Nanobody mutations against a Streptomyces phosphotransferase

The target is a phosphotransferase from Streptomyces, possibly a single domain of it: MPDEGLTAFARLLRDYHDATAGFTPPGNADWAVDAGAAADGGVICHGDFGPWNVVWQGYRPVGIIDFDFAHPAARLQDAAYALQYVAPFRDDAECTRWLHFPQPPDRRHRLELFCAAYGLTSTDGIVDAVVAEQQANVERVRRLAGAGHEPQATWVAEGYLGDLERKVAWSRAHQHLFA

The starting binder is a nanobody, numbered sequentially along its chain: QVQLVESGGGLVQAGGSLRLSCAASGRTDGSGFWGWFRQAQGKEREFVATINLIKGRRYYTNSVKGRFTISRDDATNTVYLQMNSLKPEDTAIYYCAAGEGRSSSGYRTADAYQYWGQGTQVTVSS

Predicted complex (target, then binder):
């Protein structure tokens, strides 16, 4: 995803969050994941916001799909989730081989682009927020799978939990790439 | 430009197993998904399984969950479809596909995939 696509992707997420910021869910709403209390500045998070859940015309996003994990939460939760995949928080060899970056991505630059386009005034604390969300996702998947919920039970049986834990470990070991 | 080559198709008895392989040559431009579709005679091409190359998560159509496993070997640039407990209704031409998943339904629709293999026949006899 080039800088143009990254900027448009971050603006799409901001626009979606702003559109939901005034929404008050019914008091008896049943959410697929834990509904956090709507704090000041809370929105309806998508819960799985990445390029795969955006409809594209070239590098222009024209829609969002797959709201199966949508729930009330702080807007930073979605932003941190998305950044792990679009900055990305991923090994250089995989970025060039599978994501087709012509060279290892400039992760500081991409973090700055995303944050500015989303409307954050700085990148301070964002790397920590991404790591925290990665860890929270490990715990969320573990809890749902342990309770027998699908699709998480099947995913964990296929090794998904180990994959998520490796991503947390990678991010902790490589925070310097974002400075 | 990507070229996809399937192998491993064939004739098998119901309850049997097959492993399909899809080797890629060249680079996929912005591809986020790499997976399998199938087309039975007289039917539309349908989604079977895919890997989100960005996220690493695997997806399956309901009729194959628990029986089929998709996997990737980064070292050989190859995707596999392990098909167990095969049924006559699994009979189809199986196509390897790669793409960005950009469509109205994302990774489940054929128009989300820009690169396709030639197909390999799987026939399950009763």
């Amino acid at each position: 995803m080039p800088d143009e696509g990254l900027t448009a992707f971050a603006r799409l997420l901001r626009d979606y969050h702003d559109a939901t910021a005034g929404f008050t869910p019914p008091g008896n709403a049943d959410w697929a994941v834990d509904a956090g209390a709507a704090a000041d500045g809370g929105v309806i998070c998508h819960g799985d916001f990445g390029p795969w859940n955006v409809v594209w015309q070239g590098y222009r996003p024209v829609g969002i799909i797959d709201f199966d994990f949508a729930h009330p939460a702080a807007r930073l939760q979605d932003a941190a989730y998305a950044l792990q995949y679009v900055a990305p928080f991923r090994d250089d060899a995989e970025c060039t081989r599978w994501l087709h970056f012509p060279q290892p991505p400039d992760r500081r630059h991409r973090l700055e682009l995303f944050c500015a386009a989303y409307g954050l005034t700085s990148t301070d604390g964002i790397v920590d927020a991404v790591v925290a969300e990665q860890q929270a996702n490990v715990e969320r998947v573990r809890r749902l799978a342990g309770a027998g919920h699908e699709p998480q039970a099947t995913w964990v049986a296929e090794g998904y939990l180990g994959d998520l834990e490796r991503k947390v470990a990678w991010s902790r070991a490589h925070q310097h790439l974002f400075a | 430009q990507v070229q996809l080559v399937e192998s491993g198709g064939g004739l098998v008895q119901a309850g049997g197993s097959l492993r399909l392989s899809c080797a890629a040559s060249g680079r996929t431009d912005g591809s986020g998904f790499w997976g399998w579709f199938r087309q039975a005679q007289g039917k539309e091409r349908e989604f079977v399984a895919t890997i989100n190359l960005i996220k690493g998560r695997r997806y399956y159509t309901n009729s194959v969950k628990g029986r089929f496993t998709i996997s990737r070997d980064d070292a050989t640039n190859t995707v596999y479809l392990q098909m167990n407990s095969l049924k006559p209704e699994d009979t189809a031409i199986y196509y390897c596909a790669a793409g960005e998943g950009r469509s109205s339904s994302g990774y489940r629709t054929a128009d989300a995939y820009q690169y396709w293999g030639q197909g390999t026949q799987v026939t399950v006899s009763s």

Every structure and effect described here comes from computer prediction, not measurement.

Candidate 1. W34M changes a CDR1 tryptophan that rests against target W98. Predicted binding is essentially unchanged, so the starting design remains the current lead. Methionine makes no lasting contact with the target, which suggests that this pairing of aromatic rings is dispensable.

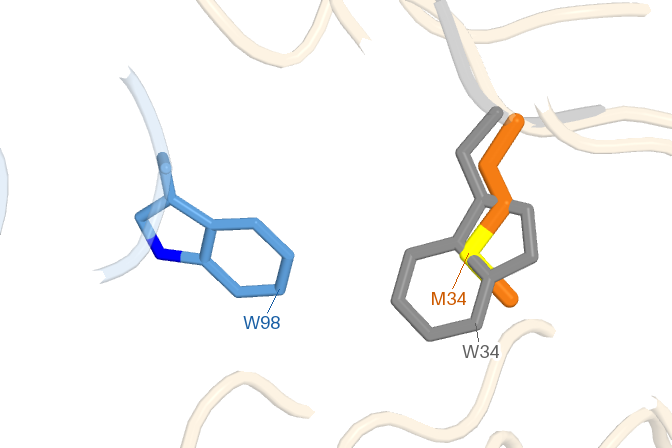
W34M near target W98, with the old side chain gray, the new one orange and the target blue, as in all close-ups. In every panel, a dashed line is a polar contact in that particular model; some don't hold up in repeat predictions, and the text doesn't count them.

Candidate 2. R27E/F33L alters two CDR1 residues: R27 lies against target H100 and hydrogen-bonds to its backbone, while F33 packs against target W52. Computed binding goes down, and no reliable binding arrangement emerges. Reversing a charge or removing an aromatic ring could each do harm, and this pair cannot distinguish them.

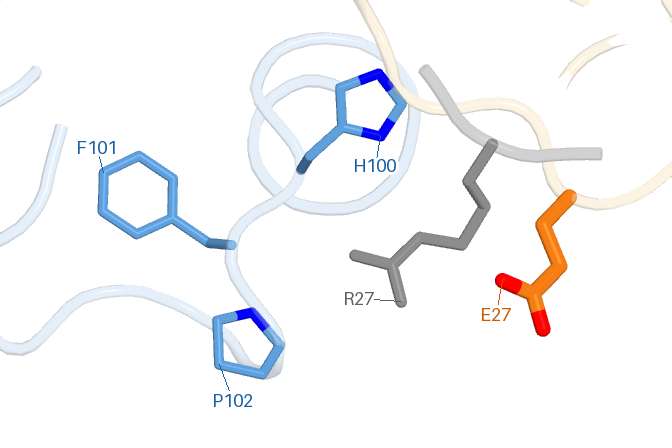
R27E overlaid beside target H100, F101 and P102.

Candidate 3. I54V/S103V shortens a CDR2 isoleucine that nestles among target P51, W52, Y85 and L99 and hydrogen-bonds through its backbone to target R90. S103, in CDR3, has no regular partner. The modelled interface deteriorates sharply, leaving the binder's placement uncertain. Valine may underfill that hydrophobic patch, although S103V could also be responsible.

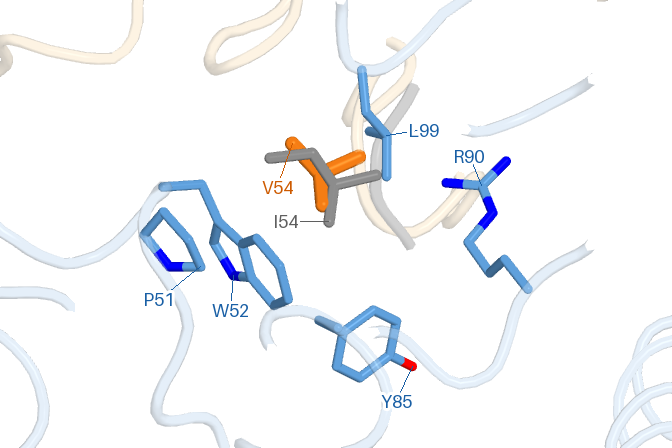
I54V with target P51, W52, Y85, R90 and L99.

Candidate 4. G106F puts an aromatic ring on a CDR3 glycine that makes no consistent target contact. The mutation is predicted to impair binding. Without a dependable model of the complex, the cause is unclear; the loop may need glycine's flexibility or lack room for a ring.

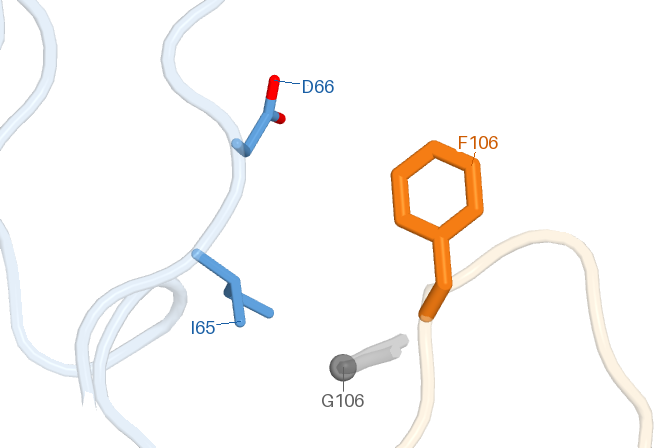
G106F near target I65 and D66.

Candidate 5. Y59L replaces a CDR2 tyrosine with no settled target contact. Predicted binding is about the same, and the current lead stays. Leucine finds no partner either. Some contacts fade elsewhere, between binder R27 and T28 and target H100, and between binder Y60 and target E158, at no evident net cost.

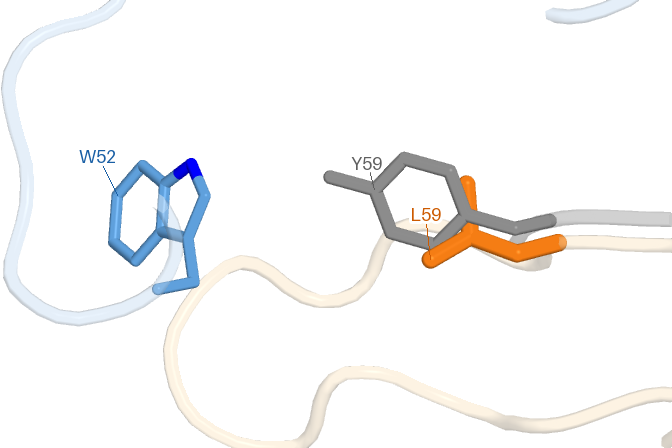
Y59L near target W52.

Candidate 6. F33L, now on its own, removes the CDR1 ring that sits against target W52. It underperforms in silico and cannot be placed confidently on the target. A flat aromatic face probably suits the tryptophan better than leucine's smaller, branched chain. This mutation could account for candidate 2 without any contribution from R27E.

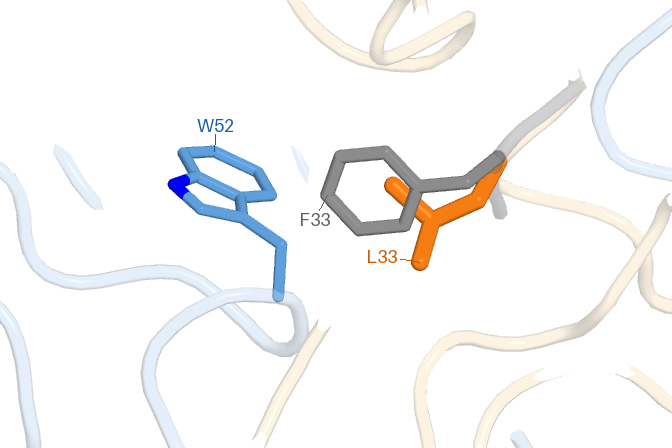
F33L beside target W52.

Candidate 7. G56L adds a side chain at a CDR2 position that has no stable target contact. Computed binding goes up, and this becomes the current lead. Leucine packs against target R90, while binder Y60 loses its contact with target E158. Arginine has a hydrocarbon stretch below its charged tip, and covering this may explain the gain.

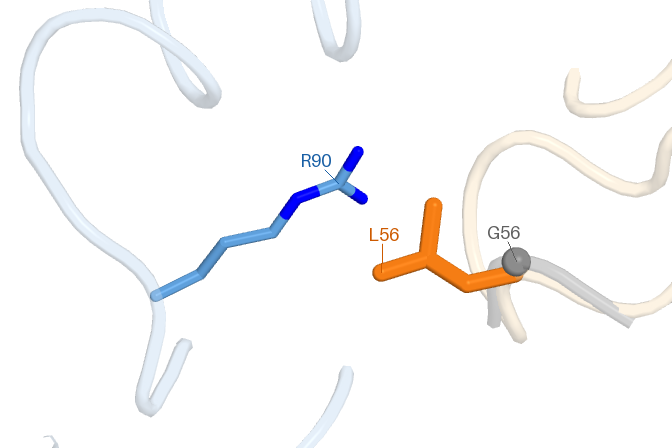
G56L beside target R90.

Candidate 8. I54V/R102K trims the isoleucine lying among target P51, W52, Y85 and L99, and swaps a CDR3 arginine that grazes target V55, W56 and G58. Predicted binding is greatly reduced. Valine makes a backbone hydrogen bond to target R90 and keeps its packing partners except P51, while lysine holds no contact. Incomplete filling of the patch would fit both I54V candidates, but neither isolates it.

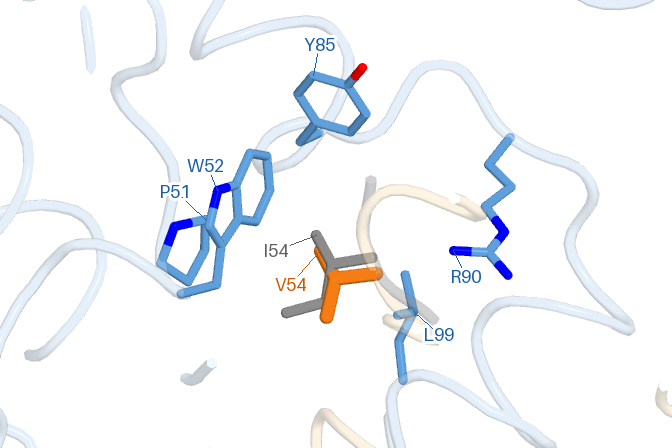
I54V with target P51, W52, Y85, R90 and L99.

Candidate 9. F33W/L56Y enlarges the CDR1 ring against target W52 and the CDR2 residue against target R90. The modelled interface improves greatly, and both mutations enter the current lead. Binder W33 still packs on target W52, whereas binder Y56 only brushes target R90. Binder G101 gains a backbone-to-backbone hydrogen bond with target W56, and binder D74 loses its bond to target W98. A broader ring at 33 would fit the F33L result, but credit belongs to the pair.

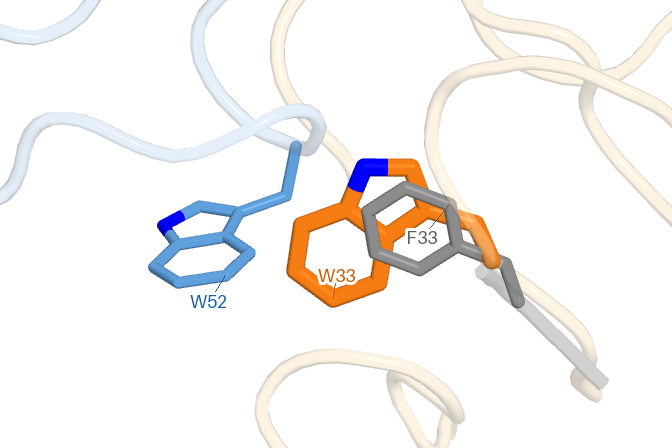
F33W beside target W52.

Candidate 10. I54L/S103E rearranges the branching of the side chain in the target's P51, W52, Y85 and L99 patch, and puts a charge on a CDR3 serine that skims target V55. Computed binding goes down steeply, with no trustworthy placement of the binder. Leucine matches isoleucine in size, so the patch may be sensitive to shape; alternatively, glutamate may be poorly tolerated at 103.

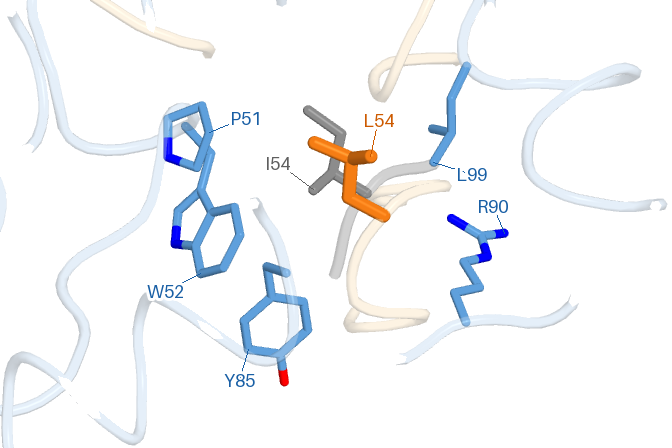
I54L with target P51, W52, Y85, R90 and L99.

Candidate 11. T28A/E100R changes a CDR1 threonine in light contact with target H100 and a CDR3 glutamate in light contact with target W56. Predicted binding is reduced. Alanine loses touch, while arginine packs against target V55 and I65, and binder W33 gains a hydrogen bond to the target W52 backbone. However, binder G101 loses its bond to target W56, and framework R72 its salt bridge to target E94. These losses may outweigh the gains.

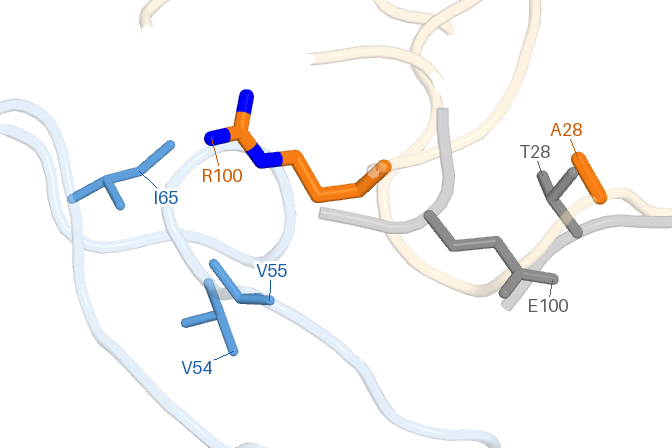
Overlay of T28A/E100R with target V54, V55 and I65.

Candidate 12. R27N shortens and neutralizes the CDR1 arginine that packs on target H100 and bonds to its backbone. The modelled interface deteriorates severely. Asparagine keeps no target contact and the binder shifts: its N52 leaves target W52 and its I54 leaves target P51. New salt bridges, from binder R57 to target D48 and binder R58 to target E158, evidently do not compensate. Arginine's reach probably helps hold the binder in position.

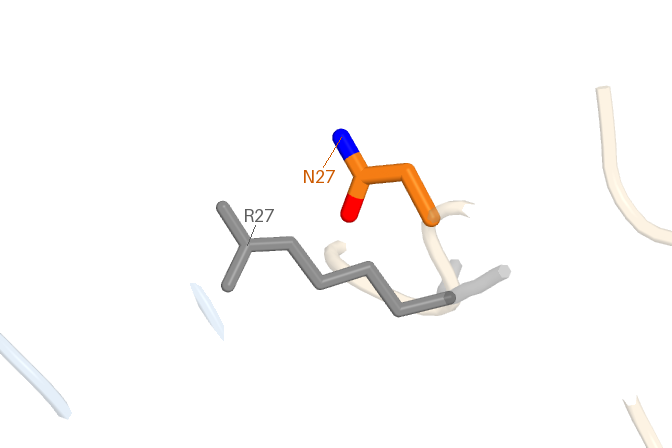
Overlay of R27N, with no target residue drawn.

Candidate 13. S31L/R57I replaces a CDR1 serine at the fringe of target P51, W52 and W56, and a CDR2 arginine that packs on target W155 and Y160 and forms a salt bridge with target D163. The pair underperforms badly in silico. Isoleucine preserves the packing but cannot form the salt bridge, and leucine merely grazes target W98 and H100. The binder moves, separating its R27 from target H100. Either the lost charge or the added bulk at 31 could be the cause.

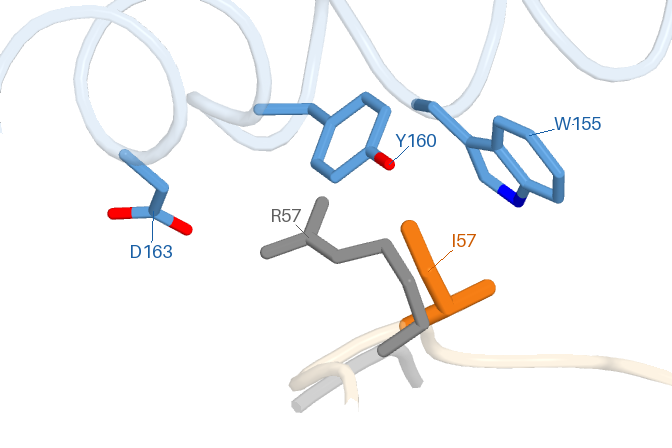
R57I with target W155, Y160 and D163.

Candidate 14. D29V/E100W exchanges two acidic residues for hydrophobic ones; D29 in CDR1 brushes target Y59, and E100 in CDR3 brushes target W56. Computed binding goes down. Valine packs against target Y59, tryptophan only skims target G58, and binder R58 gains a salt bridge to target E158. The contacts do not explain the decline.

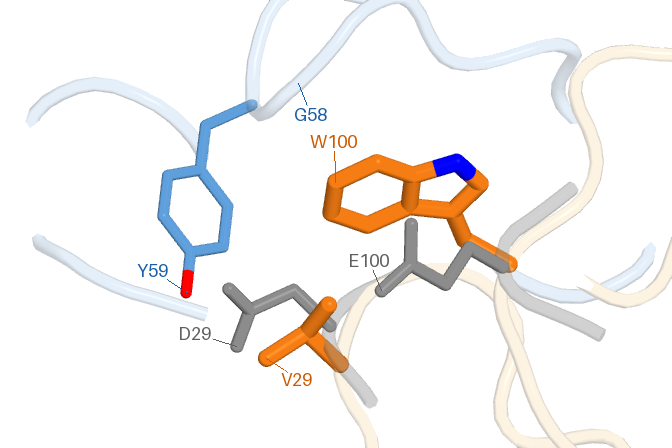
D29V/E100W with target G58 and Y59.

Candidate 15. R102V/S103Y alters neighbouring CDR3 residues, both in slight contact with target V55, and R102 with target W56 too. The pair is predicted to impair binding heavily, and the complex cannot be modelled with confidence. A branched residue next to a bulky ring may distort the loop beside binder G101. Since binder I54 is intact here, CDR3 changes may also have contributed in candidates 3, 8 and 10.

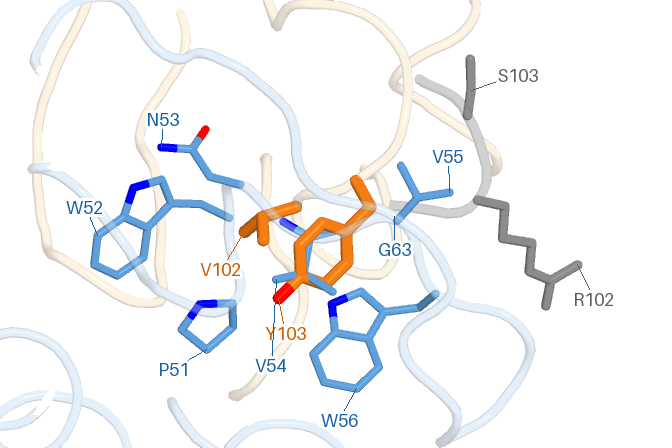
R102V/S103Y overlaid beside target P51, W52, V55 and W56.

Candidate 16. S31H/N52Y enlarges the CDR1 serine bordering target P51, W52 and W56, and the CDR2 asparagine packed against target W52. Predicted binding is much reduced. Tyrosine retains that packing, but histidine finds no partner and the binder shifts. Binder R57 trades target D163 for D48, I54 loses target P51, and R27 loses its bond to target H100. Crowding around target W52 is a plausible cause.

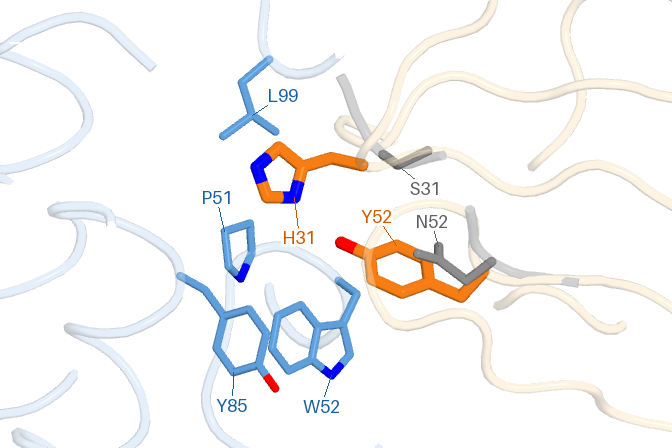
Overlay of S31H/N52Y with target P51, W52, Y85 and L99.

The best design is candidate 9, which carries F33W/G56Y relative to the start and has a confidently modelled interface and far better predicted binding: QVQLVESGGGLVQAGGSLRLSCAASGRTDGSGWWGWFRQAQGKEREFVATINLIKYRRYYTNSVKGRFTISRDDATNTVYLQMNSLKPEDTAIYYCAAGEGRSSSGYRTADAYQYWGQGTQVTVSS

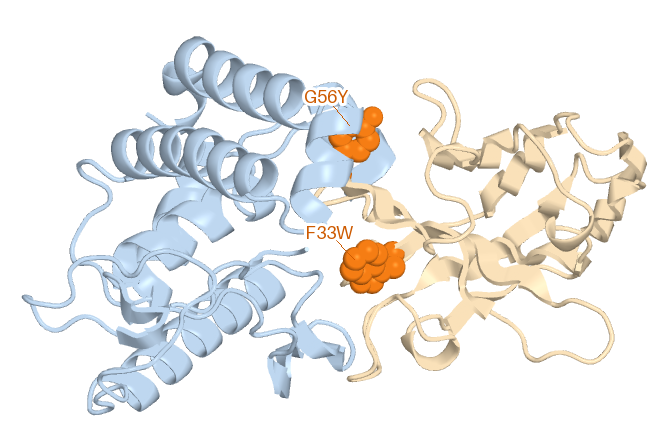
The final complex, with the target pale blue, the binder pale orange and side chains differing from the start as orange spheres.

The predictions favor an aromatic residue at binder position 33 against target W52, and a long arginine at 27 reaching target H100. At 56, beside target R90, leucine outperforms glycine in silico; the best combination is tyrosine there with tryptophan at 33.

They also favor keeping binder I54 in the target's hydrophobic P51, W52, Y85 and L99 patch, and binder R57 against target W155, Y160 and D163, though neither was mutated alone. Binder K55 and R72 form salt bridges with target D48 and E94, and binder L53 packs on target W98, but all three are untested. Positions 34 and 59 tolerate methionine and leucine, respectively, in the starting design.

The models argue against leucine at 33, asparagine at 27 and phenylalanine at 106. They also discourage enlarging binder S31 or N52 and changing CDR3 positions 100, 102 or 103, although that evidence comes only from paired mutations. Extra contacts offer little predicted benefit when they come with a disturbance of the existing fit.